# Fitting an antibody to the strands of ATP synthase subunit epsilon

A phenylalanine stands out on the target's surface, an aromatic ring beside a leucine and a valine in a site built mostly from strands. The target is the epsilon subunit of F0F1 ATP synthase from an Alphaproteobacteria bacterium, and the binder is an antibody Fv.

Target sequence: MTKLQFELVSPEGSVLSAQVDSVRVPSSEGEFGALARHSPLMAIIATARDADSPVILEVSNDGTISQYQIEGGFVDVTPLSVSVLATQITKL

Starting design: VH: EVQLQQSGPELVKPGASVKMSCKASGYILAIKPMHWVKQKPGQGLEWIGYIFAFFDTIKYNEKFKGKATLTSDKSSSTAYMELSSLASEDSAVYYCARAMFGFTMDYWGQGTLVTVSA VL: NIMMTQSPSSLAVSAGEKVTMSCKSSQSLFDSKNNYYLLAWYQQKPGQSPKLLIYWASIRQSGVPDRFTGSGSGTDFTLTISSVQAEDLAVYYCHQDYSGHTFGGGTKLEIK

Predicted complex (target, then binder):
Amino acid sequence: MTKLQFELVSPEGSVLSAQVDSVRVPSSEGEFGALARHSPLMAIIATARDADSPVILEVSNDGTISQYQIEGGFVDVTPLSVSVLATQITKL
Amino acid sequence: EVQLQQSGPELVKPGASVKMSCKASGYILAIKPMHWVKQKPGQGLEWIGYIFAFFDTIKYNEKFKGKATLTSDKSSSTAYMELSSLASEDSAVYYCARAMFGFTMDYWGQGTLVTVSA
Amino acid sequence: NIMMTQSPSSLAVSAGEKVTMSCKSSQSLFDSKNNYYLLAWYQQKPGQSPKLLIYWASIRQSGVPDRFTGSGSGTDFTLTISSVQAEDLAVYYCHQDYSGHTFGGGTKLEIK
């Protein structure tokens, strides 16, 4: 089983840098999951359309799911890595 | 394929300034920090600073504040470093390096040799 | 400011021998948020740019041979080359990014 290199970054620095199983990314075109060997992809992180629809990033590792509310971001996916940059990040 | 191509060697006089470039390809320059590192001939590595264009963040080693100025141009995918008030101690090879994984430097340019000669 | 001290400053070994070199930091490099150490090892062969070997103290960068092993914890870190080859002639630098950025002074490896 191949882990995915994942980096979650804010203006203040790295919020999470870890090897993980998968990441579920809310993009402007819809939500997608990233696993190791995912095709290259660059996308803008979704913008909440109203207060009741927060933008949530999910990170899955060893059966544990971590959730982050994010604002104003960009995702870059390579076959072995995912980088998410966001202006506001709150671990839920 | 990620590549960092640096500008050619510079021979400059004391007191002058020099601006060198680091052209990035194979990724979006703005979304990764770009570090600059100094190495005097036969000596070790010294961190100068980084620029993180996506967040408009620039950080300097205190030793290089006022000596080095970091900028970038997203449209040409090029990072720049300018060194001012050059002196003999500024003669060195200067590397650019891309950050990843907690700001670890995973790809390095070939270096730009600066020689300050009276 | 975090000081990084490498030892020895240089050493020479025969091909096939095991080599161990040390890097010590003036304070812990442990990132409790992510549960790893913010310590990297770089190799610089003569006339070349540095090359990343190990990050997070023990993870090999893609393409780095298995003979290179990073280990250690807290403030004490080790790079081990299990069977040195001629192409391993280089200076090896440790680097911390826990607070600012600091390189060690380097360990020069020569092959007898």

Numbering runs sequentially along each chain. Binder residues carry VH or VL, and all others belong to the target. Each mutant is made from the baseline, the best design so far, and compared with it. All structures and outcomes here are computed predictions, untested by experiment.

## The VH loops and the VL tyrosines

What happens with tryptophan in place of VH Phe55, arginine in place of VH Phe101 and asparagine in place of VL Tyr55? VH Phe55 lies against Val9, Ser10, Pro11, Leu85, Ala86 and Thr87. VH Phe101 touches Gln5 and hydrogen-bonds through its backbone to Glu7, while VL Tyr55 hydrogen-bonds to Gln5.

The mutant scores below the baseline. The model cannot place it reliably, and no single swap can be blamed.

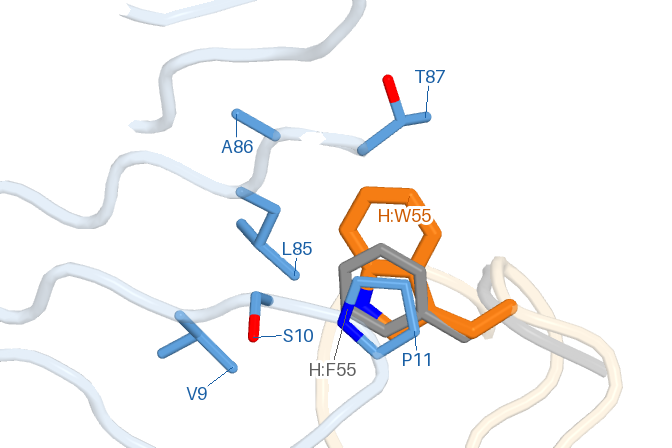
Tryptophan in place of VH Phe55 near Val9, Pro11 and Leu85, with the old side chain gray, the new one orange and target residues blue. Each close-up shows one of several predicted models, with close polar atoms joined by dashes; some don't hold up in repeat predictions, and the text doesn't count them.

How about threonine in place of VH Phe54, with phenylalanine in place of VL Tyr36? VH Phe54 rests on Phe74 and Leu85, and VL Tyr36 touches Ser17 and hydrogen-bonds to its backbone.

Predicted affinity is lower, and the binding position becomes uncertain. Losing either a hydrophobic ring or a hydrogen-bonding hydroxyl could be responsible.

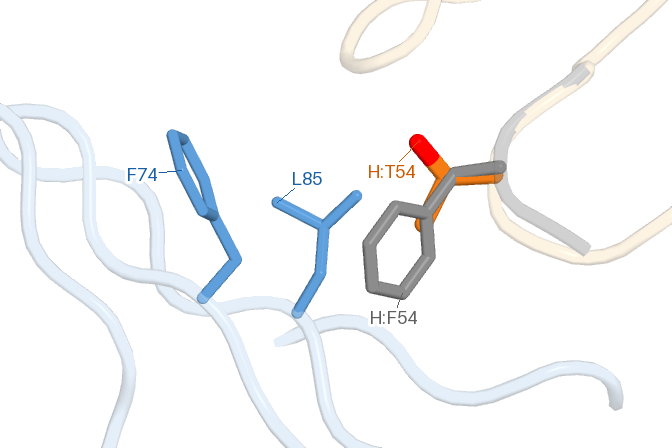
Threonine in place of VH Phe54, overlaid on the earlier pose beside Phe74 and Leu85.

What does proline in place of VH Ile31 do? This CDR-H1 isoleucine sits against Phe74, Asp76 and Leu85.

The swap is expected to hurt. No dependable complex emerges, perhaps because proline restricts the loop's backbone and cannot reproduce isoleucine's branched shape.

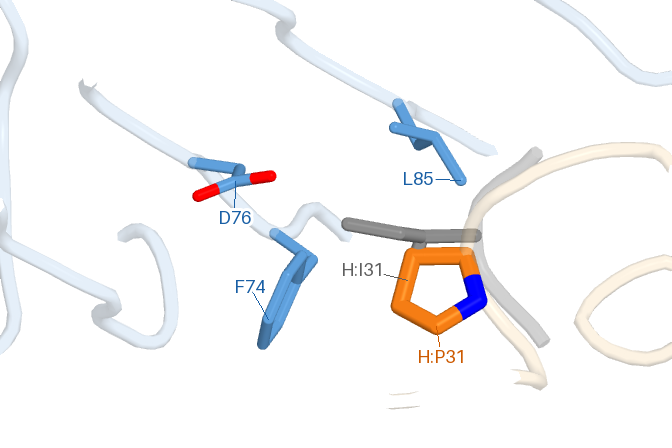
Proline in place of VH Ile31, with Phe74, Asp76 and Leu85.

How does tyrosine in place of VH Phe52 fare alongside lysine in place of VL Tyr36? The old VH ring covers Val9 and Leu85, and the old VL ring meets Ser17.

This pair comes out behind in the prediction, with no settled placement. A hydroxyl may be unwelcome among hydrophobic side chains, or flexible lysine may be a poor substitute for a ring.

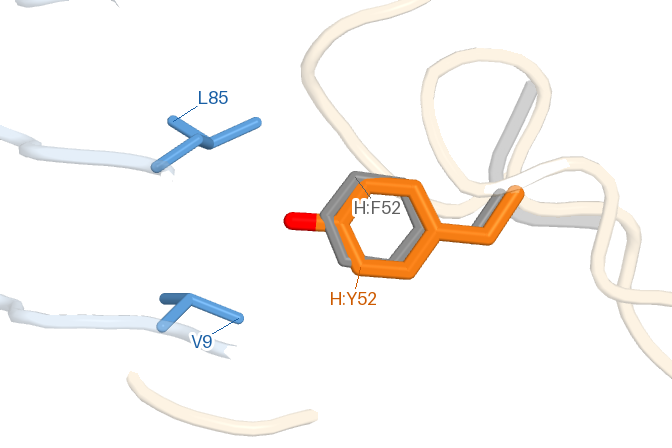
Tyrosine in place of VH Phe52, next to Val9 and Leu85.

What follows from tyrosine in place of VH Phe55 and aspartate in place of VL Tyr55? The original residues contact the patch around Pro11 and the polar Gln5, respectively.

The mutant is less likely to bind, by the model. Its contacts are unresolved, but the added hydroxyl may be costly to bury, and aspartate may be too short to reach Gln5.

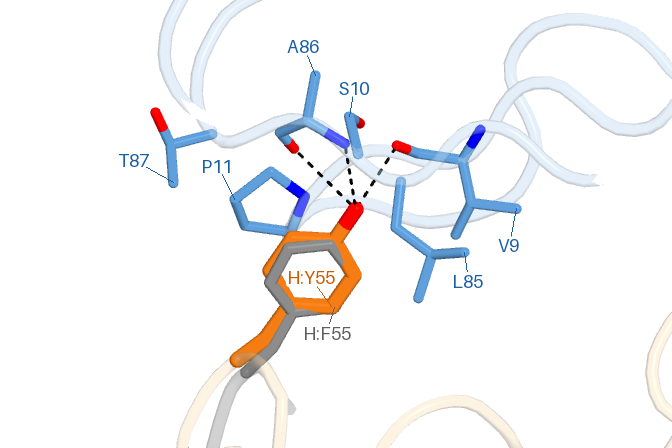
Tyrosine in place of VH Phe55, near Val9, Pro11 and Leu85.

What of arginine in place of VH Phe52, alanine in place of VH Thr57 and isoleucine in place of VL Tyr36? VH Phe52 presses on Val9 and Leu85, VH Thr57 grazes Pro11, and VL Tyr36 bonds to the Ser17 backbone.

Together they score below the baseline and yield no trustworthy structure. Putting a charge against hydrophobic residues is one plausible cost, and losing the VL hydrogen bond is another.

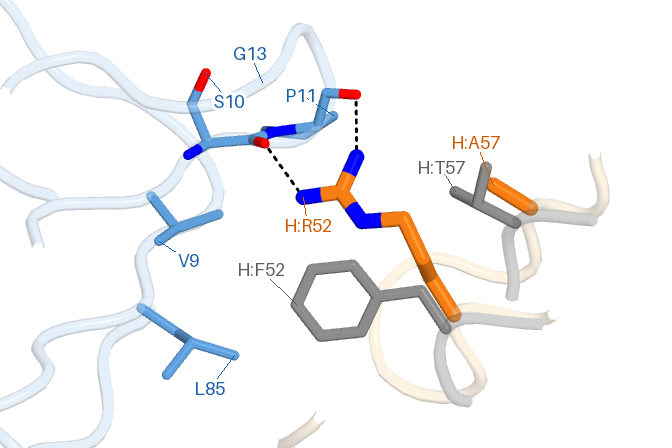
Arginine in place of VH Phe52 and alanine in place of VH Thr57, with Val9, Pro11 and Leu85.

What if only VL changes, with phenylalanine in place of VL Tyr36 and threonine in place of VL Tyr55? These tyrosines hydrogen-bond to the Ser17 backbone and to Gln5, respectively.

The combination is expected to hurt, so the starting design remains the baseline. The model finds no firm arrangement even with VH intact, suggesting that at least one of these tyrosines matters.

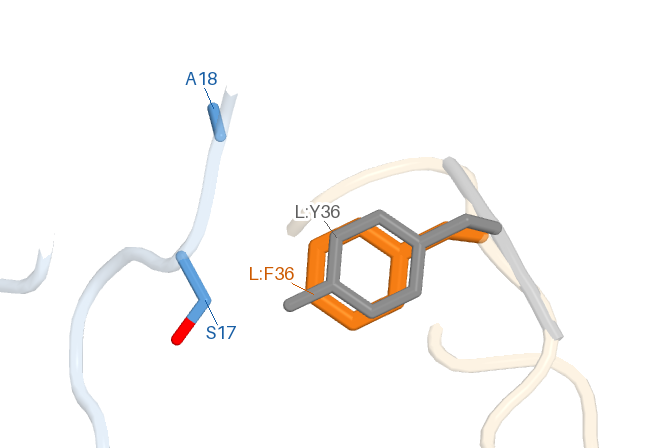
Phenylalanine in place of VL Tyr36, overlaid on the earlier pose by Ser17 and Ala18.

## CDR-L1 and the strand from Ser14 to Ser17

What comes of histidine in place of VL Asn34? The asparagine lies along Leu16 and Ser17 and hydrogen-bonds to the Ser17 backbone.

Predicted affinity is higher, and this mutant becomes the baseline. Histidine hydrogen-bonds to Ser14 and to the backbones of Ser14 and Val15, while resting against both residues and Leu16. A flat ring with polar nitrogens probably suits this strand because it can cover surface and pair with exposed backbone at once.

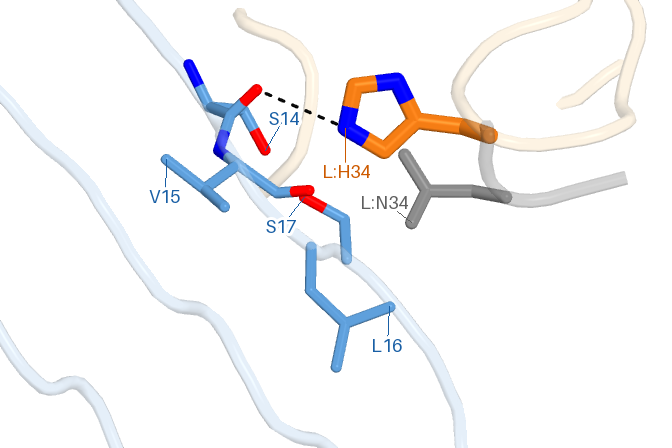
Histidine in place of VL Asn34, along Ser14, Val15, Leu16 and Ser17.

## The VH loops around Leu85 and Glu7

How does the new baseline respond to tyrosine in place of VH Phe54 and leucine in place of VH Phe55? Both old rings touch Leu85. The first also meets Phe74, and the second spans Val9, Ser10, Pro11 and Ala86.

The mutant scores far below the baseline and cannot be positioned with confidence. Added polarity at one position or lost ring surface at the other may disrupt the hydrophobic cluster.

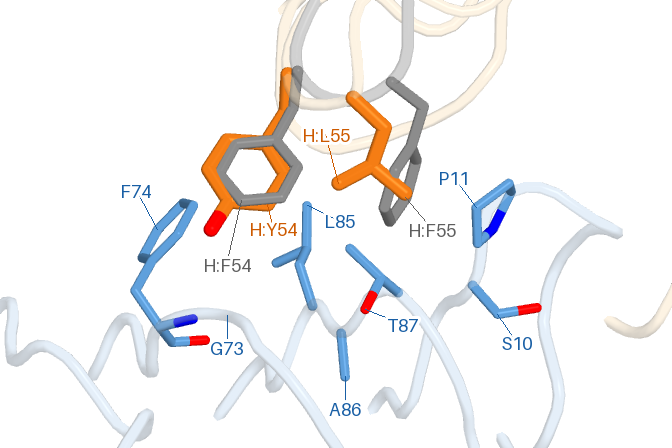
Tyrosine in place of VH Phe54 and leucine in place of VH Phe55, near Pro11, Phe74 and Leu85.

And what about leucine in place of VH Phe55 alone, changing just the ring that spans Pro11 and Leu85?

Predicted affinity is much lower, again without a reliable complex. This swap is therefore enough for a large loss. Leucine is hydrophobic too, so the patch probably favors phenylalanine's particular size and flatness, a reading consistent with the earlier tryptophan and tyrosine mutants.

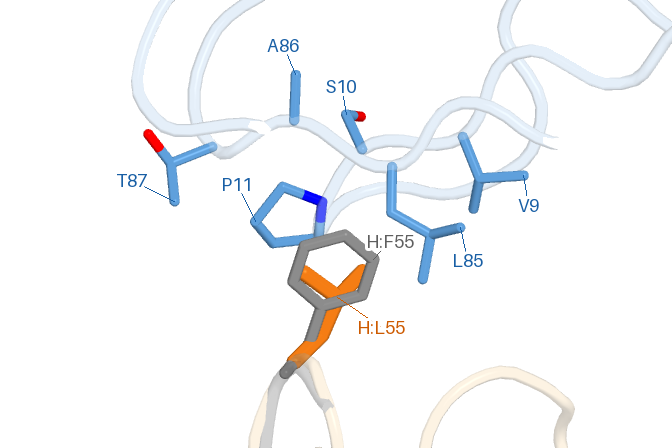
Leucine in place of VH Phe55, overlaid on the earlier pose with Val9, Pro11 and Leu85.

What is the effect of phenylalanine in place of VH Met100, a CDR-H3 residue that only brushes Glu7?

The mutant scores about level with the baseline and is not kept. The new ring reaches Gln5 and Ser81, which shows that extra contact need not improve a prediction.

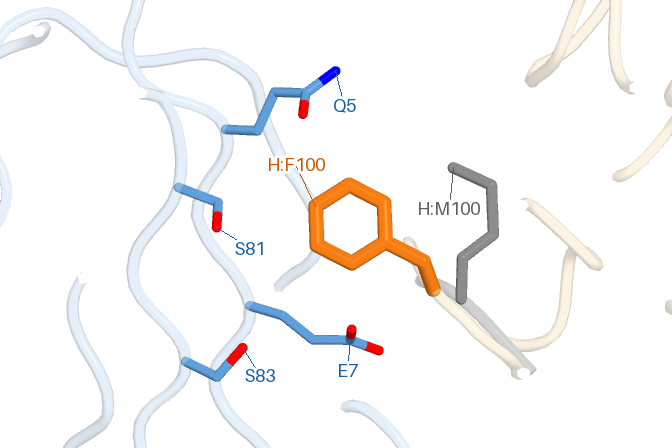
Phenylalanine in place of VH Met100, among Gln5, Glu7, Ser81 and Ser83.

Where does asparagine in place of VH Gly102 lead? In this baseline, the glycine makes only glancing contact with Glu7 and Ser17.

Predicted affinity is essentially unchanged, and the baseline stays. Asparagine merely skims Glu7, so the position seems to have room for a side chain without gaining much from it.

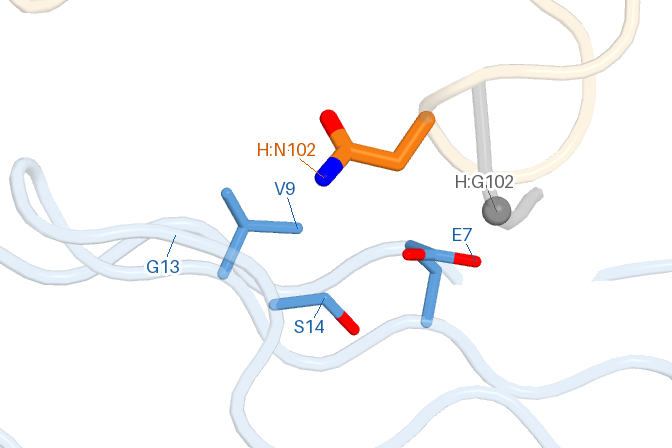
Asparagine in place of VH Gly102 near Glu7, Val9 and Ser14, with the old binder overlaid on the new pose.

How does phenylalanine in place of VH Ile31 turn out, where isoleucine meets Phe74, Asp76 and Leu85?

It comes out far behind in the prediction, with no clear binding position. The ring may be too bulky. Taken with the proline mutant, this suggests that the spot selects for shape as well as hydrophobicity.

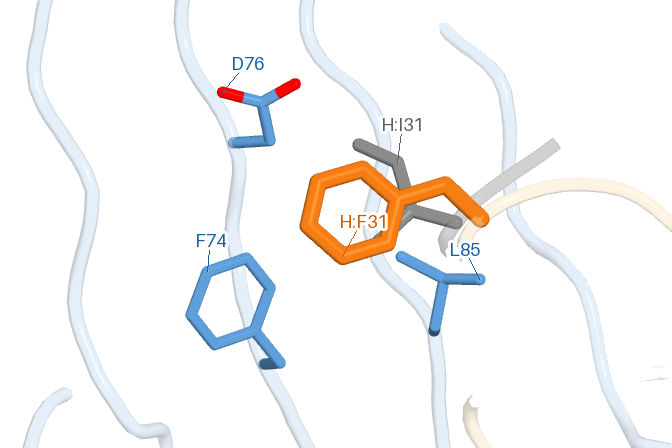
Phenylalanine in place of VH Ile31, beside Phe74, Asp76 and Leu85.

## CDR-H3 and VL around Gln5 and Ser17

What results from leucine in place of VH Phe101 and asparagine in place of VL Tyr36? In the current baseline, those rings lean on Gln5 and Ser17, respectively.

By the model, this mutant is less likely to bind. Its placement is uncertain, and the loss of either ring could account for the drop.

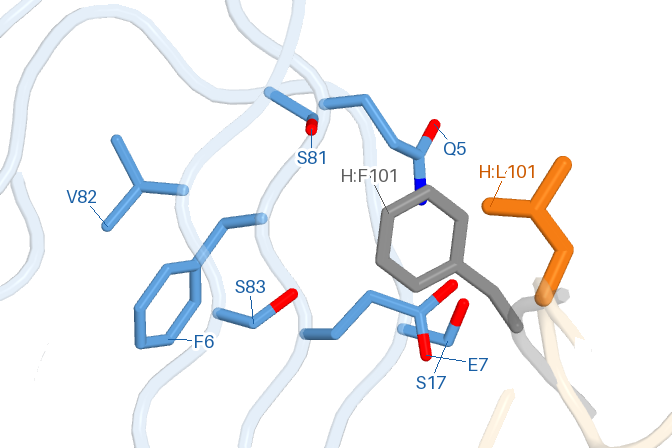
Leucine in place of VH Phe101, near Gln5, Glu7 and Ser81.

What if leucine in place of VH Phe101 comes with asparagine in place of VH Gly102 and aspartate in place of VL Ile59? VH Phe101 touches Gln5, the glycine hardly reaches Glu7 and Ser17, and the isoleucine has no consistent target contact.

These swaps score below the baseline. No reliable structure results, so contacts cannot explain the loss.

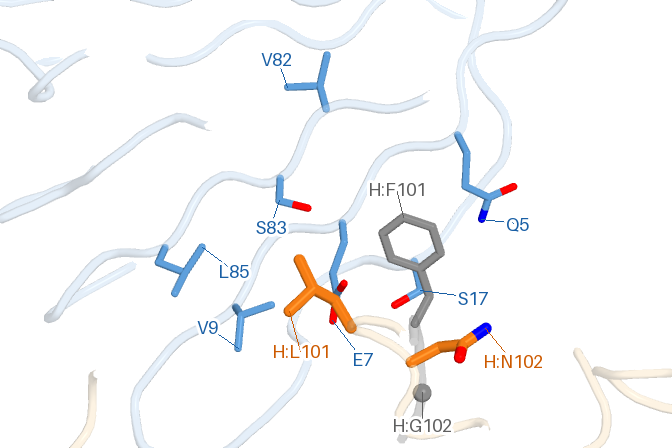
Leucine in place of VH Phe101 and asparagine in place of VH Gly102, overlaid on the earlier pose near Gln5, Glu7 and Ser17.

How do phenylalanine in place of VH Met100, leucine in place of VH Phe101 and methionine in place of VH Phe103 fare together? The old middle residue rests on Gln5, while the first grazes Glu7 and the last grazes Ser14.

The mutant comes out ahead in the prediction, and all three swaps enter the baseline. VH Phe100 covers Gln5, Glu7 and Ser81. VH Leu101 touches Gln5 and bonds through its backbone to Glu7, while VH Met103 makes no lasting contact. The combination may seat the loop better against the strand, though no one swap can take the credit.

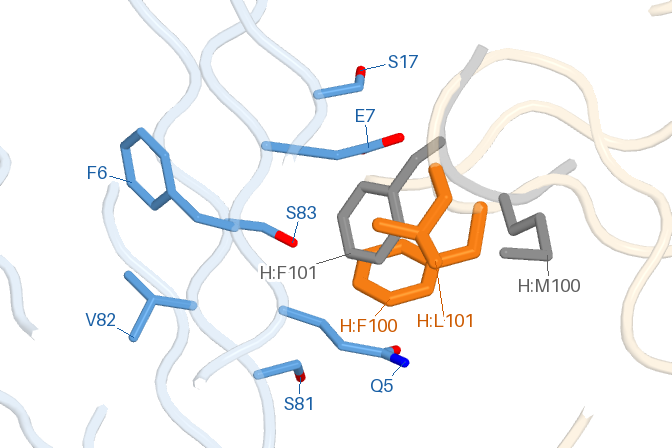
Phenylalanine in place of VH Met100 and leucine in place of VH Phe101, with Gln5, Glu7 and Ser81.

What happens in this loop with asparagine in place of VH Gly102, joined by asparagine in place of VL Asp97? The glycine's backbone now hydrogen-bonds to Glu7 and Ser17, and the aspartate has no stable contact with the target.

The pair is expected to help, and both swaps are kept. VH Asn102 retains the backbone bond to Glu7 and lies against Ser17, while VL Asn97 still makes no steady contact. These contacts do not clearly explain the gain. Removing a negative charge may matter, or the altered loop may now make better use of asparagine.

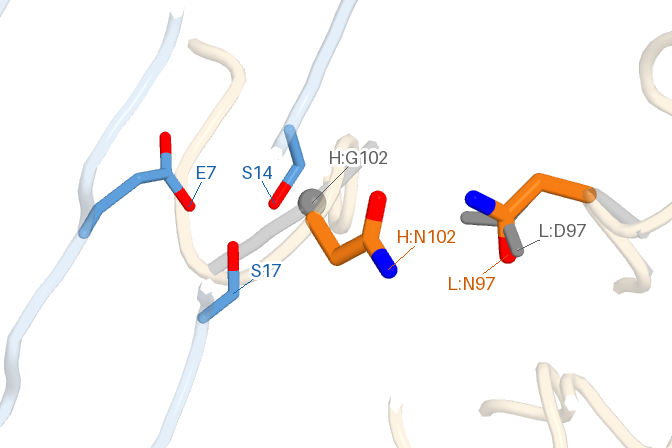
Asparagine in place of both VH Gly102 and VL Asp97, with Glu7, Ser14 and Ser17.

## The whole interface

That last mutant is the best design overall. It carries VH Phe100, Leu101, Asn102 and Met103, together with VL His34 and Asn97. It scores far above the starting design, although its predicted interface is only moderately confident.

Final design: VH: EVQLQQSGPELVKPGASVKMSCKASGYILAIKPMHWVKQKPGQGLEWIGYIFAFFDTIKYNEKFKGKATLTSDKSSSTAYMELSSLASEDSAVYYCARAFLNMTMDYWGQGTLVTVSA VL: NIMMTQSPSSLAVSAGEKVTMSCKSSQSLFDSKHNYYLLAWYQQKPGQSPKLLIYWASIRQSGVPDRFTGSGSGTDFTLTISSVQAEDLAVYYCHQNYSGHTFGGGTKLEIK

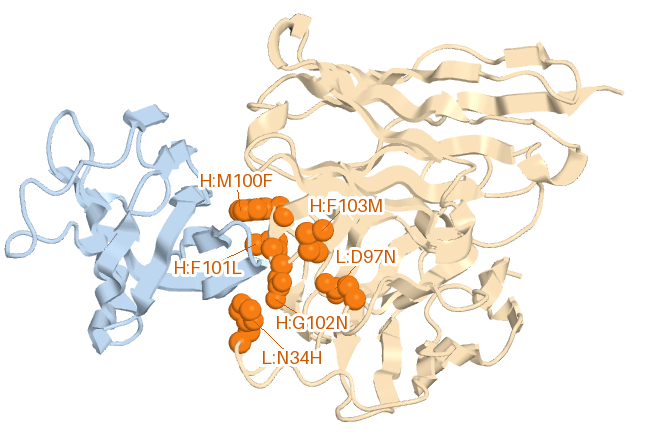
The final complex, with the target pale blue, the binder pale orange and side chains that differ from the start as orange spheres.

The predictions favor a closely fitted hydrophobic cover for Val9, Pro11, Met42, Phe74 and Leu85. Branched VH Ile28 and VH Ile31 supply it along with the rings of VH Phe52, VH Phe54 and VH Phe55, while VH Lys32 hydrogen-bonds to Ser83 nearby.

Along Ser14 to Ala18, they favor rings and hydrogen-bonding groups: VL Lys33, VL Tyr36, VL Trp56 and especially VL His34, the only swap expected to help on its own. Around Gln5 and Glu7, they favor keeping VL Tyr55 and a CDR-H3 whose backbone bonds to Glu7, with aromatic VH Phe100, aliphatic VH Leu101 and polar VH Asn102 supported only in combination with their accompanying swaps.

The clearest things to avoid, by the model, are proline or phenylalanine in place of VH Ile31 and leucine in place of VH Phe55. Making the CDR-H2 rings more polar or replacing the contacting VL tyrosines also looks unfavorable, though that evidence comes entirely from mutants with several swaps.